The target was a ricin B lectin domain-containing protein from Actinoplanes, and the sequence used may be a single domain of it. The site was a patch of strands and neighbouring loops that mixed aromatic, polar and charged side chains.

Target sequence: MPRLPRVLAALVAGTTAFAPVPAPPPLHQGRVFTKADDTRCLTGGAVGALLSVRACDDQTPGQRWYQASTGALYNGLNCIRAEGALVRVAACNGGDPAQDWWFIEEIRSGRYGPCLTDEGDGTVRLQPCTWTLNQKWISSS

The starting binder was a nanobody (VHH) of 114 residues: QVQLVESGGGLVQVGGSLRLSCVVSGSIPSVYIVGWYRQAPGKRREMVADINFEDATFYAGSVKGRFTISRDNAKKTSYLQMNNVKPEDTGVYYCRLRSTGDYWGQGTQVTVSS

In silico complex, binder last:
Amino acid sequence: MPRLPRVLAALVAGTTAFAPVPAPPPLHQGRVFTKADDTRCLTGGAVGALLSVRACDDQTPGQRWYQASTGALYNGLNCIRAEGALVRVAACNGGDPAQDWWFIEEIRSGRYGPCLTDEGDGTVRLQPCTWTLNQKWISSS
Amino acid sequence: QVQLVESGGGLVQVGGSLRLSCVVSGSIPSVYIVGWYRQAPGKRREMVADINFEDATFYAGSVKGRFTISRDNAKKTSYLQMNNVKPEDTGVYYCRLRSTGDYWGQGTQVTVSS
């Protein structure tokens, strides 16, 4: 959400009209892990792979995430897609609402959908949102 | 028919800086990742840094804070800025483009001397 700087009343609210901005930085990028455990990272893989959490390793390609401005969560060149309570890596499809993710701290499938949850056993599932640390995710490059 | 040509390698003193370039020729899809990898003698090729089509970046822990990956769309070029280089940064550096295909350059040698 853009902030309006304190400006003179006669000016447009401190807009950036005179200094066009390059493409905005990604909303989230890098490794993704819960606030409960920063040693295990959200892990995808090839198309069809189930989302999981595994030990963080910077040479593991399935642990590289990017959230596009469209809401899609990229795992490399692929995206993730909700399939009931499961989440799988899929070819990116901007028209697919199952690939629209709301990531602030929780990662929700859709605006009012369930929360991505680290189940504690290496599996990841969509569950009712409980505001627990295993549903609060951090991205760090 | 995508081709990648690395340049900018050479001899650099410990603590010094060097910038590698990777020029991509041919038709590139709109969704892609450009990466830099390196291989020291007797070791496996390892990822150093990636940058995607929207400038999301990823770094190996061993180079984070010292190396910066960037790209220039108009020139179809990726750069790896190497600062504060260490002896363990010695190796052959490869550019990689992933999209609908997976392409590698032939590499450029970086040698860090004390």
């Amino acid at each position: 959400m853009p902030r309006l700087p304190r400006v003179l009343a006669a000016l447009v609210a401190g807009t950036t009209a005179f200094a066009p901005v390059p493409a905005p930085p990604p909303l989230h990028q890098g490794r993704v892990f819960t606030k409960a455990d920063d040693t295990r990272c959200l892990t995808g893989g090839a198309v069809g792979a189930l989302l999981s959490v595994r030990a963080c390793d910077d040479q593991t390609p399935g642990q590289r995430w990017y959230q596009a401005s469209t809401g899609a969560l990229y795992n490399g060149l692929n995206c993730i897609r909700a399939e009931g309570a499961l989440v799988r890596v899929a070819a990116c499809n901007g028209g697919d609402p199952a690939q629209d993710w709301w990531f602030i701290e929780e990662i929700r499938s859709g605006r009012y959908g369930p929360c991505l949850t680290d189940e504690g056993d290496g599996t990841v599932r969509l569950q009712p949102c409980t505001w627990t640390l295993n549903q609060k995710w951090i991205s760090s490059s | 028919q995508v081709q990648l040509v690395e340049s900018g390698g050479g001899l650099v003193q410990v603590g010094g800086s060097l910038r590698l370039s990777c020029v991509v020729s041919g038709s590139i899809p709109s969704v892609y990742i450009v990466g830099w990898y390196r291989q020291a003698p007797g070791k496996r090729r390892e990822m150093v840094a990636d940058i995607n089509f929207e400038d999301a970046t990823f770094y190996a822990g061993s180079v984070k804070g010292r190396f910066t990956i960037s790209r220039d769309n108009a020139k179809k070029t990726s750069y790896l800025q190497m600062n504060n280089v260490k002896p363990e940064d010695t190796g052959v550096y490869y550019c990689r483009l992933r999209s609908t295909g997976d392409y590698w350059g032939q590499g450029t040698q970086v040698t860090v001397s004390s």

All structures and binding effects described here were computed, and none was measured. Numbering runs sequentially along each chain and follows no antibody scheme.

In the starting model, the binder's CDR2 region lay across target Gln29, Gly30, Arg64, Trp65, Tyr66 and Tyr74, while Ile33 of CDR1 rested on target Gly76 and Leu77. In the binder's framework, Met47 and Gly61 made backbone hydrogen bonds to target Gln59 and Asp58, respectively, and Lys64 sat near the like charge of target Arg31. Each candidate was made from the best design so far, called the parent, and compared with it.

## Candidate 1: Y32F and F58S

Y32F removed the hydroxyl from a CDR1 tyrosine that only grazed target Leu77. F58S removed a CDR2 ring that lay against target Gly30, Arg64 and Trp65.

Predicted affinity was far lower, and the parent was kept. The candidate could not be placed on the target with confidence, so it had no new contacts to interpret. Serine cannot cover the surface that phenylalanine does, which made F58S the likelier cause, although the edits were not separated.

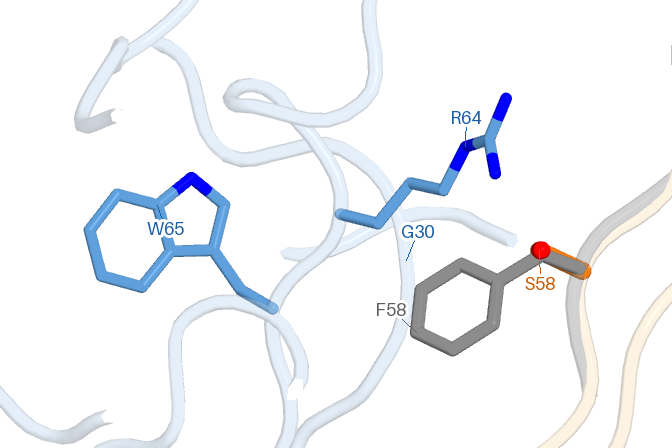
F58S laid onto the parent's pose, with the old side chain in gray, the new one in orange, and target Gly30, Arg64 and Trp65 in blue. Only one of the repeated predictions is pictured each time, with dashes for its possible hydrogen bonds; only those that persist from model to model count as bonds in the text.

## Candidate 2: N52H, E54T and Y59R

All three edits fell in CDR2. Binder Asn52 had scarcely reached target Tyr66, whereas Glu54 leaned on that tyrosine and hydrogen-bonded to it. Binder Tyr59 had only brushed target Arg31 and Asp58.

Predicted affinity increased, and this candidate became the parent. His52 lay against target Tyr66 and Tyr74 and hydrogen-bonded to the backbone of target Gly76. Thr54 settled on target Ala68 and Tyr74, and Arg59 made a backbone hydrogen bond to target Arg31. Nearby, binder Asp50 exchanged its salt bridge with target Arg64 for packing and a hydrogen bond with target Tyr66, while binder Ala56 gained target Pro26 and lost Gln29.

Histidine offers both a flat ring and hydrogen-bonding nitrogens, which plausibly suited tyrosines lying beside exposed backbone. The gain, however, belonged to the three edits together.

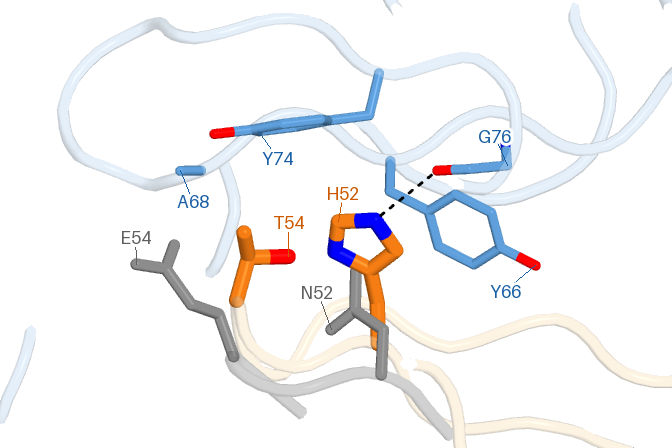
E54T and N52H with target Tyr66, Ala68, Tyr74 and Gly76.

## Candidate 3: T57V

T57V replaced a hydroxyl with a methyl group in CDR2, keeping the side chain's branched shape. The threonine had made a backbone hydrogen bond to target Gln29.

Predicted affinity was higher, so the edit was carried forward. Val57 made the same backbone bond, and the contacts did not explain the gain. One possibility is that valine, which favors extended backbone conformations, helped hold this stretch in position.

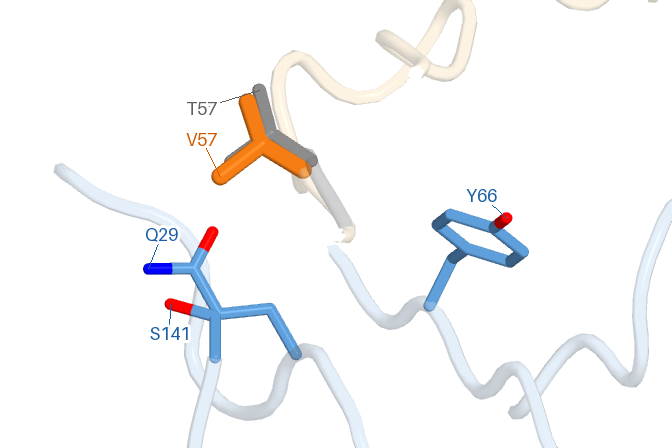
T57V with target Gln29, Tyr66 and Ser141.

## Candidate 4: Y32L, A56K and R98Y

A56K put a long, charged side chain in place of a CDR2 alanine that, in this parent, nestled against target Pro26, Gln29 and Tyr66. Y32L in CDR1 and R98Y in CDR3 changed residues at the fringe of target Leu77.

Predicted affinity decreased sharply, and none of the edits was kept. No reliable binding arrangement emerged. Lysine may have been too large for the space around the alanine's methyl group, though the other edits could also have contributed.

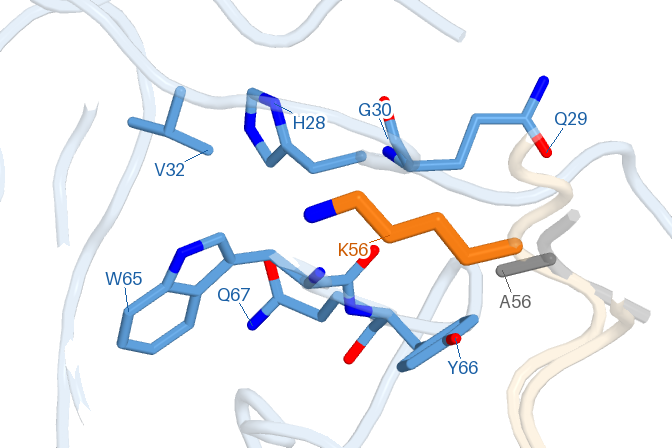
A56K laid onto the parent's pose, among target residues including Gln29, Gly30, Trp65 and Tyr66.

## Candidate 5: F53D and R98Q

F53D exchanged a CDR2 ring that rested on target Tyr74 for a short carboxylate. R98Q removed the charge from a CDR3 residue in faint contact with target Leu77.

The candidate had much lower predicted affinity, and the parent stayed. Its position on the target was uncertain. Aspartate is costly to strip of water and offers little nonpolar surface to a tyrosine, so F53D was a reasonable but unproven suspect.

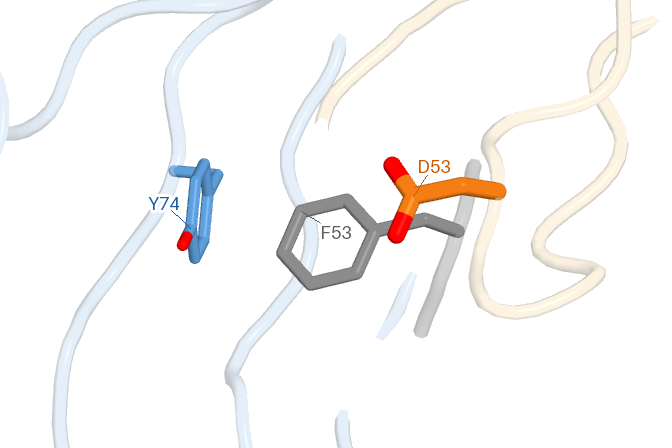
F53D beside target Tyr74.

## Candidate 6: D55I

D55I made an acidic CDR2 residue branched and hydrophobic. The aspartate had only skimmed target Ala23, Pro26 and Gln29.

This single edit decreased predicted affinity greatly and was discarded. The model gave no trustworthy complex, and the aspartate's slight contacts did not account for so large a loss. Aspartate often stabilizes tight turns that isoleucine fits poorly, so its role may have been to shape the loop.

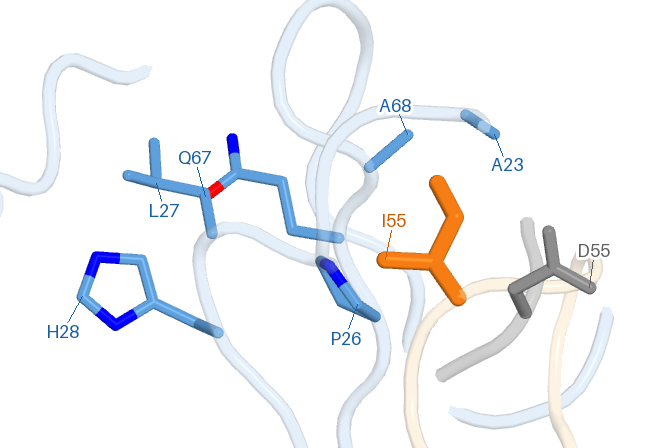
D55I laid onto the parent's pose, near target residues including Ala23, Pro26, Leu27 and His28.

## Candidate 7: D50F, H52F and S99L

D50F and H52F placed phenylalanines in CDR2. Binder Asp50 had hydrogen-bonded to target Tyr66, while His52 had touched target Tyr66 and Tyr74 and bonded to the Gly76 backbone. S99L enlarged a CDR3 residue that just reached target Leu77.

Predicted affinity was far lower than the parent's, and the candidate was dropped. It had no dependable pose. Phenylalanine side chains could supply neither hydrogen bond, and their bulk may have crowded the tyrosines. An aromatic patch does not necessarily have room for more rings.

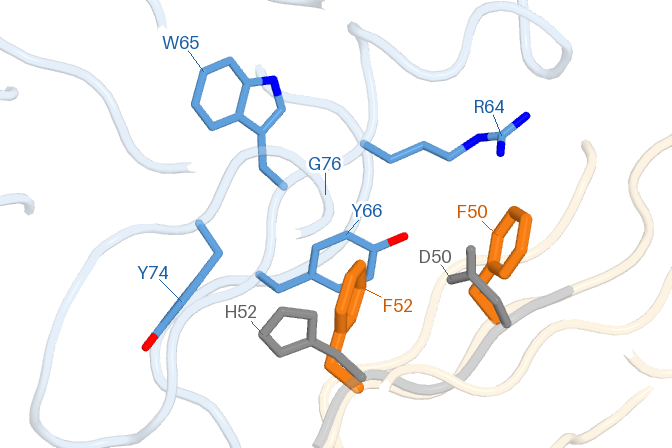
H52F and D50F laid onto the parent's pose, with target Arg64, Trp65, Tyr66, Tyr74 and Gly76.

## Candidate 8: F58D

F58D put a carboxylate in place of the CDR2 ring that now spanned target Gly30, Arg31, Asp58, Arg64 and Tyr66.

A large decrease in predicted affinity followed, leaving the parent in place. No convincing complex formed in the model. The target's arginines might have seemed to invite an acid, but the result suggested that this spot needed a broad nonpolar face. Repulsion from target Asp58 may have added to the cost.

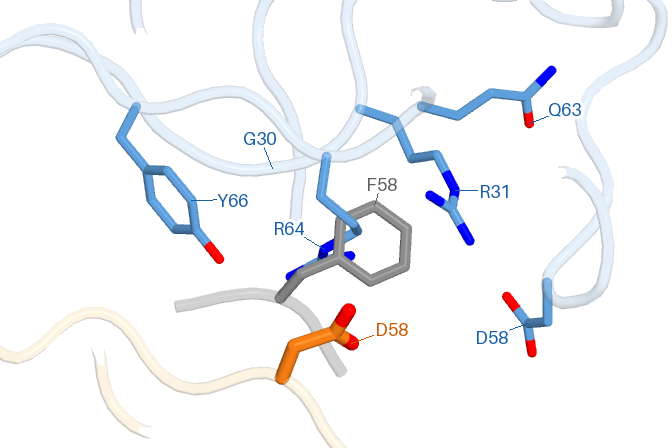
F58D with target Gly30, Arg31, Asp58, Gln63, Arg64 and Tyr66.

## Candidate 9: T54I and D55P

T54I enlarged the CDR2 threonine that sat on target Ala68 and Tyr74. D55P constrained the backbone at the next position, where aspartate lightly touched target Ala23, Pro26 and Gln29.

Predicted affinity was much lower, and both edits were left behind. The binder shifted, with Ile54 now against target Tyr66 and Pro55 against target Ala23. Binder Asp50 left target Tyr66 and regained its salt bridge with Arg64, and binder Ala56 lost target Pro26. Added bulk, a stiffer backbone or both probably reshaped the loop, and the restored salt bridge did not compensate.

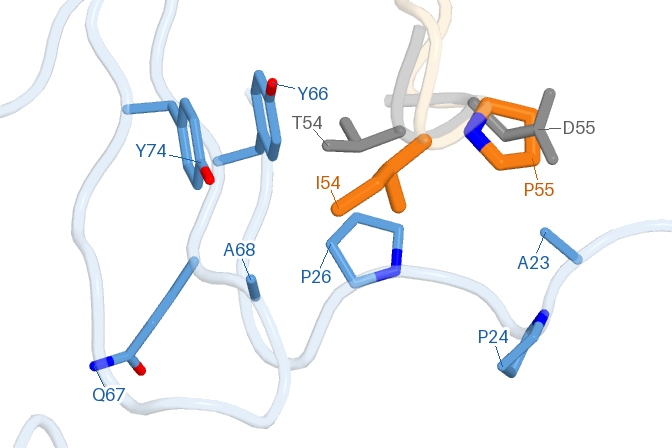
T54I and D55P with target residues including Ala23, Pro26, Tyr66, Ala68 and Tyr74.

## Candidate 10: V31K and R98T

V31K added a positive charge to CDR1, and R98T removed one from CDR3. Both old residues had made only glancing contact with target Leu77.

The pair increased predicted affinity and gave a new parent. Lys31 merely brushed target Tyr74 and Leu77, and Thr98 stayed at the edge of that leucine. The clearer changes lay elsewhere: binder Phe53 now packed against target Leu77, and binder Arg59 gained a backbone hydrogen bond to target Ser141. The edits may have acted indirectly by letting CDR2 seat more closely, but their separate shares were unknown.

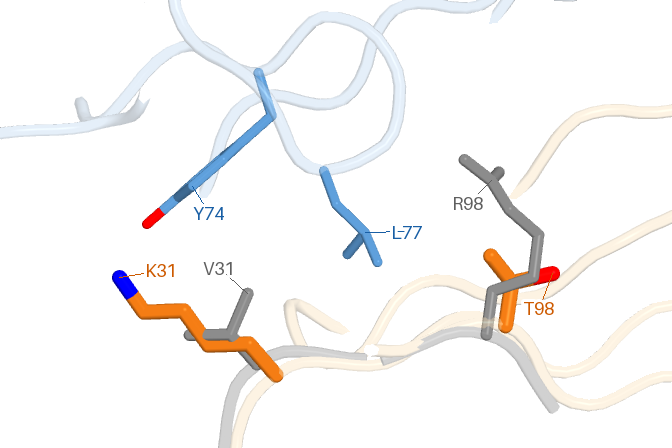
V31K and R98T with target Tyr74 and Leu77.

## Candidate 11: D50R and T54D

D50R reversed the charge of the CDR2 residue that touched and hydrogen-bonded to target Tyr66. T54D introduced an acid where threonine met target Ala68 and Tyr74.

Predicted affinity decreased steeply, and the parent was retained. The binding geometry was unresolved. Arginine could have been repelled by target Arg64, and aspartate may have been a poor partner for the largely nonpolar surface under the threonine.

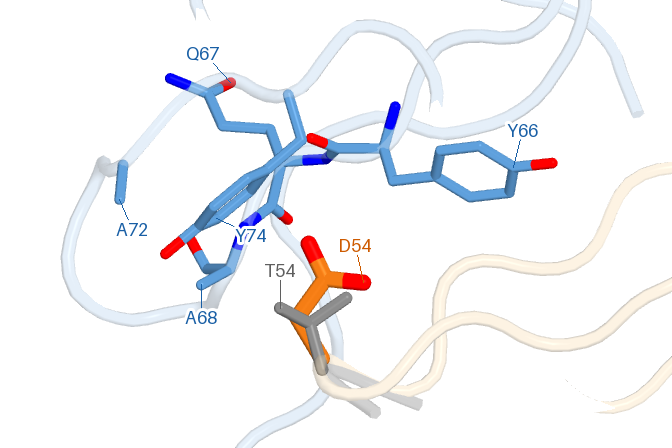
T54D laid onto the parent's pose, with target Tyr66, Gln67, Ala68, Ala72 and Tyr74.

## Candidate 12: K31L, V57T and S99R

V57T restored threonine in CDR2, where valine made backbone hydrogen bonds to target Gln29 and Ser141. K31L in CDR1 and S99R in CDR3 altered residues that grazed target Leu77, with the lysine also just reaching target Tyr74.

With far lower predicted affinity, this candidate was set aside. It could not be positioned reliably. Undoing the favorable valine edit probably cost something, but the two peripheral edits may have mattered as well.

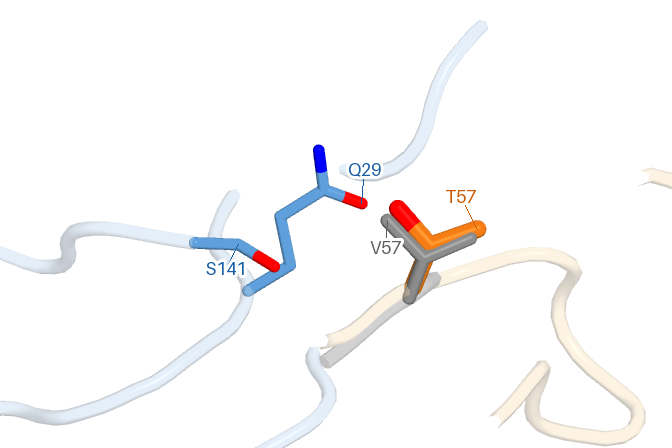
V57T laid onto the parent's pose, with target Gln29 and Ser141.

## Candidate 13: F53W, A56T and F58Q

In CDR2, F53W enlarged the ring on target Tyr74 and Leu77, and A56T enlarged the residue against target Pro26 and Tyr66. F58Q substituted a flexible amide for the ring covering target Gly30, Arg31, Asp58, Arg64 and Tyr66.

Predicted affinity was again much lower, so the parent stood. The model offered no credible contacts. Loss of the Phe58 ring fitted the earlier results with serine and aspartate, although crowding at the other two positions remained possible.

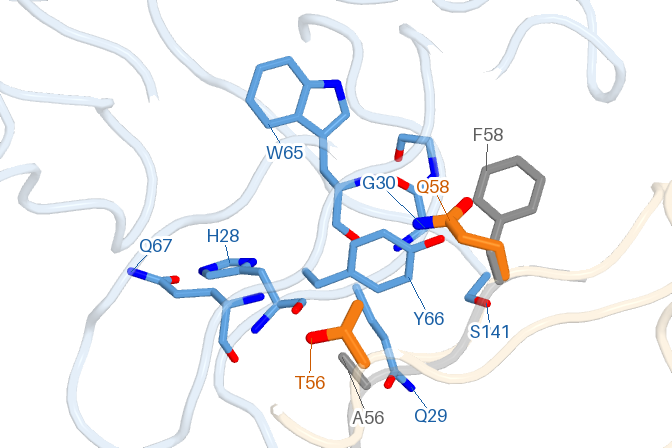
F58Q and A56T laid onto the parent's pose, with target residues including Gln29, Gly30, Arg31 and Tyr66.

## Candidate 14: F53H, V57T and F58Y

Each edit made CDR2 more polar. F53H changed the ring on target Tyr74 and Leu77, and V57T changed the residue whose backbone bonded to target Gln29 and Ser141. F58Y added a hydroxyl to the ring lying by target Arg31, Asp58 and Arg64.

Predicted affinity decreased greatly, and the edits were not adopted. Binder Tyr58 kept the phenylalanine's packing and added a hydrogen bond to target Asp58, and Thr57 kept the backbone bonds. His53, however, lost target Tyr74 and hardly reached Leu77. That lost packing and the return to threonine were plausible causes, while the effect of tyrosine alone remained unknown.

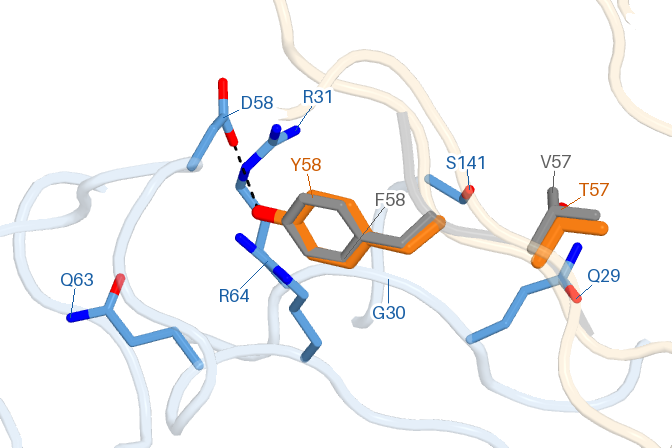
F58Y and V57T with target residues including Gln29, Arg31, Asp58, Arg64 and Ser141.

## Candidate 15: D50S and S99A

D50S shortened and neutralized the CDR2 residue bonded to target Tyr66. S99A removed a hydroxyl from CDR3 at the margin of target Leu77.

Predicted affinity was far lower, and the parent remained. No well-defined complex was found. Serine may have been too short to reach the tyrosine, which would fit a need for aspartate's particular reach and chemistry, though position 50 was never edited alone.

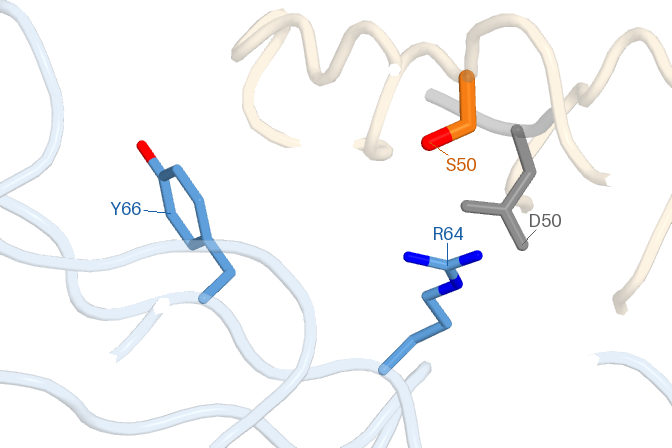
D50S with target Arg64 and Tyr66.

## The final design

Candidate 10 was the best overall, with far higher predicted affinity than the start and a confidently modelled interface. It carried V31K, N52H, E54T, T57V, Y59R and R98T.

Final sequence: QVQLVESGGGLVQVGGSLRLSCVVSGSIPSKYIVGWYRQAPGKRREMVADIHFTDAVFRAGSVKGRFTISRDNAKKTSYLQMNNVKPEDTGVYYCRLTSTGDYWGQGTQVTVSS

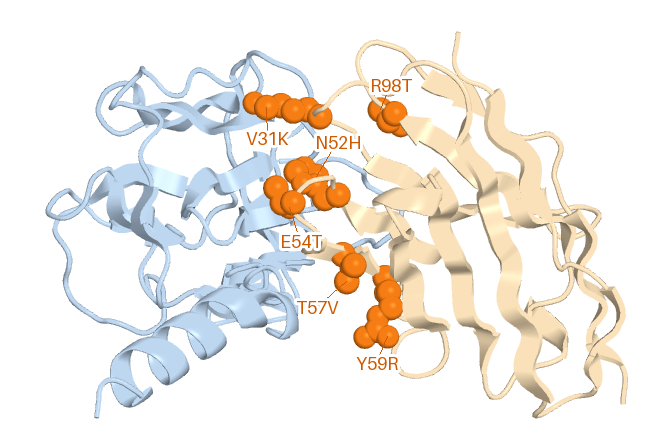
The final complex, with the target in pale blue, the binder in pale orange, and side chains that differ from the start as orange spheres.

## What the predictions favored

The predictions favored an interface carried by CDR2 and supported by binder Ile33 and the framework. They preferred nonpolar rings at binder positions 58 and 53, the first across the target surface around Arg31, Arg64 and Tyr66, and the second on target Tyr74 and Leu77. Around the target's tyrosines, they favored compact polar residues on the binder: Asp50 and His52 for packing and hydrogen bonds, and Thr54 for a close fit. They also favored a small Ala56, Val57 over threonine, and Asp55 despite its slight contact. Binder Arg59, Lys31 and Thr98 were supported only as parts of combinations, and single edits gave direct evidence only at positions 55, 57 and 58.

The changes to avoid, by these predictions, were replacing either phenylalanine with a smaller polar residue, giving up Asp50 or Asp55, and adding bulk or charge at positions 54 and 56. A new hydrogen bond or salt bridge did not secure higher predicted affinity when packing was lost elsewhere.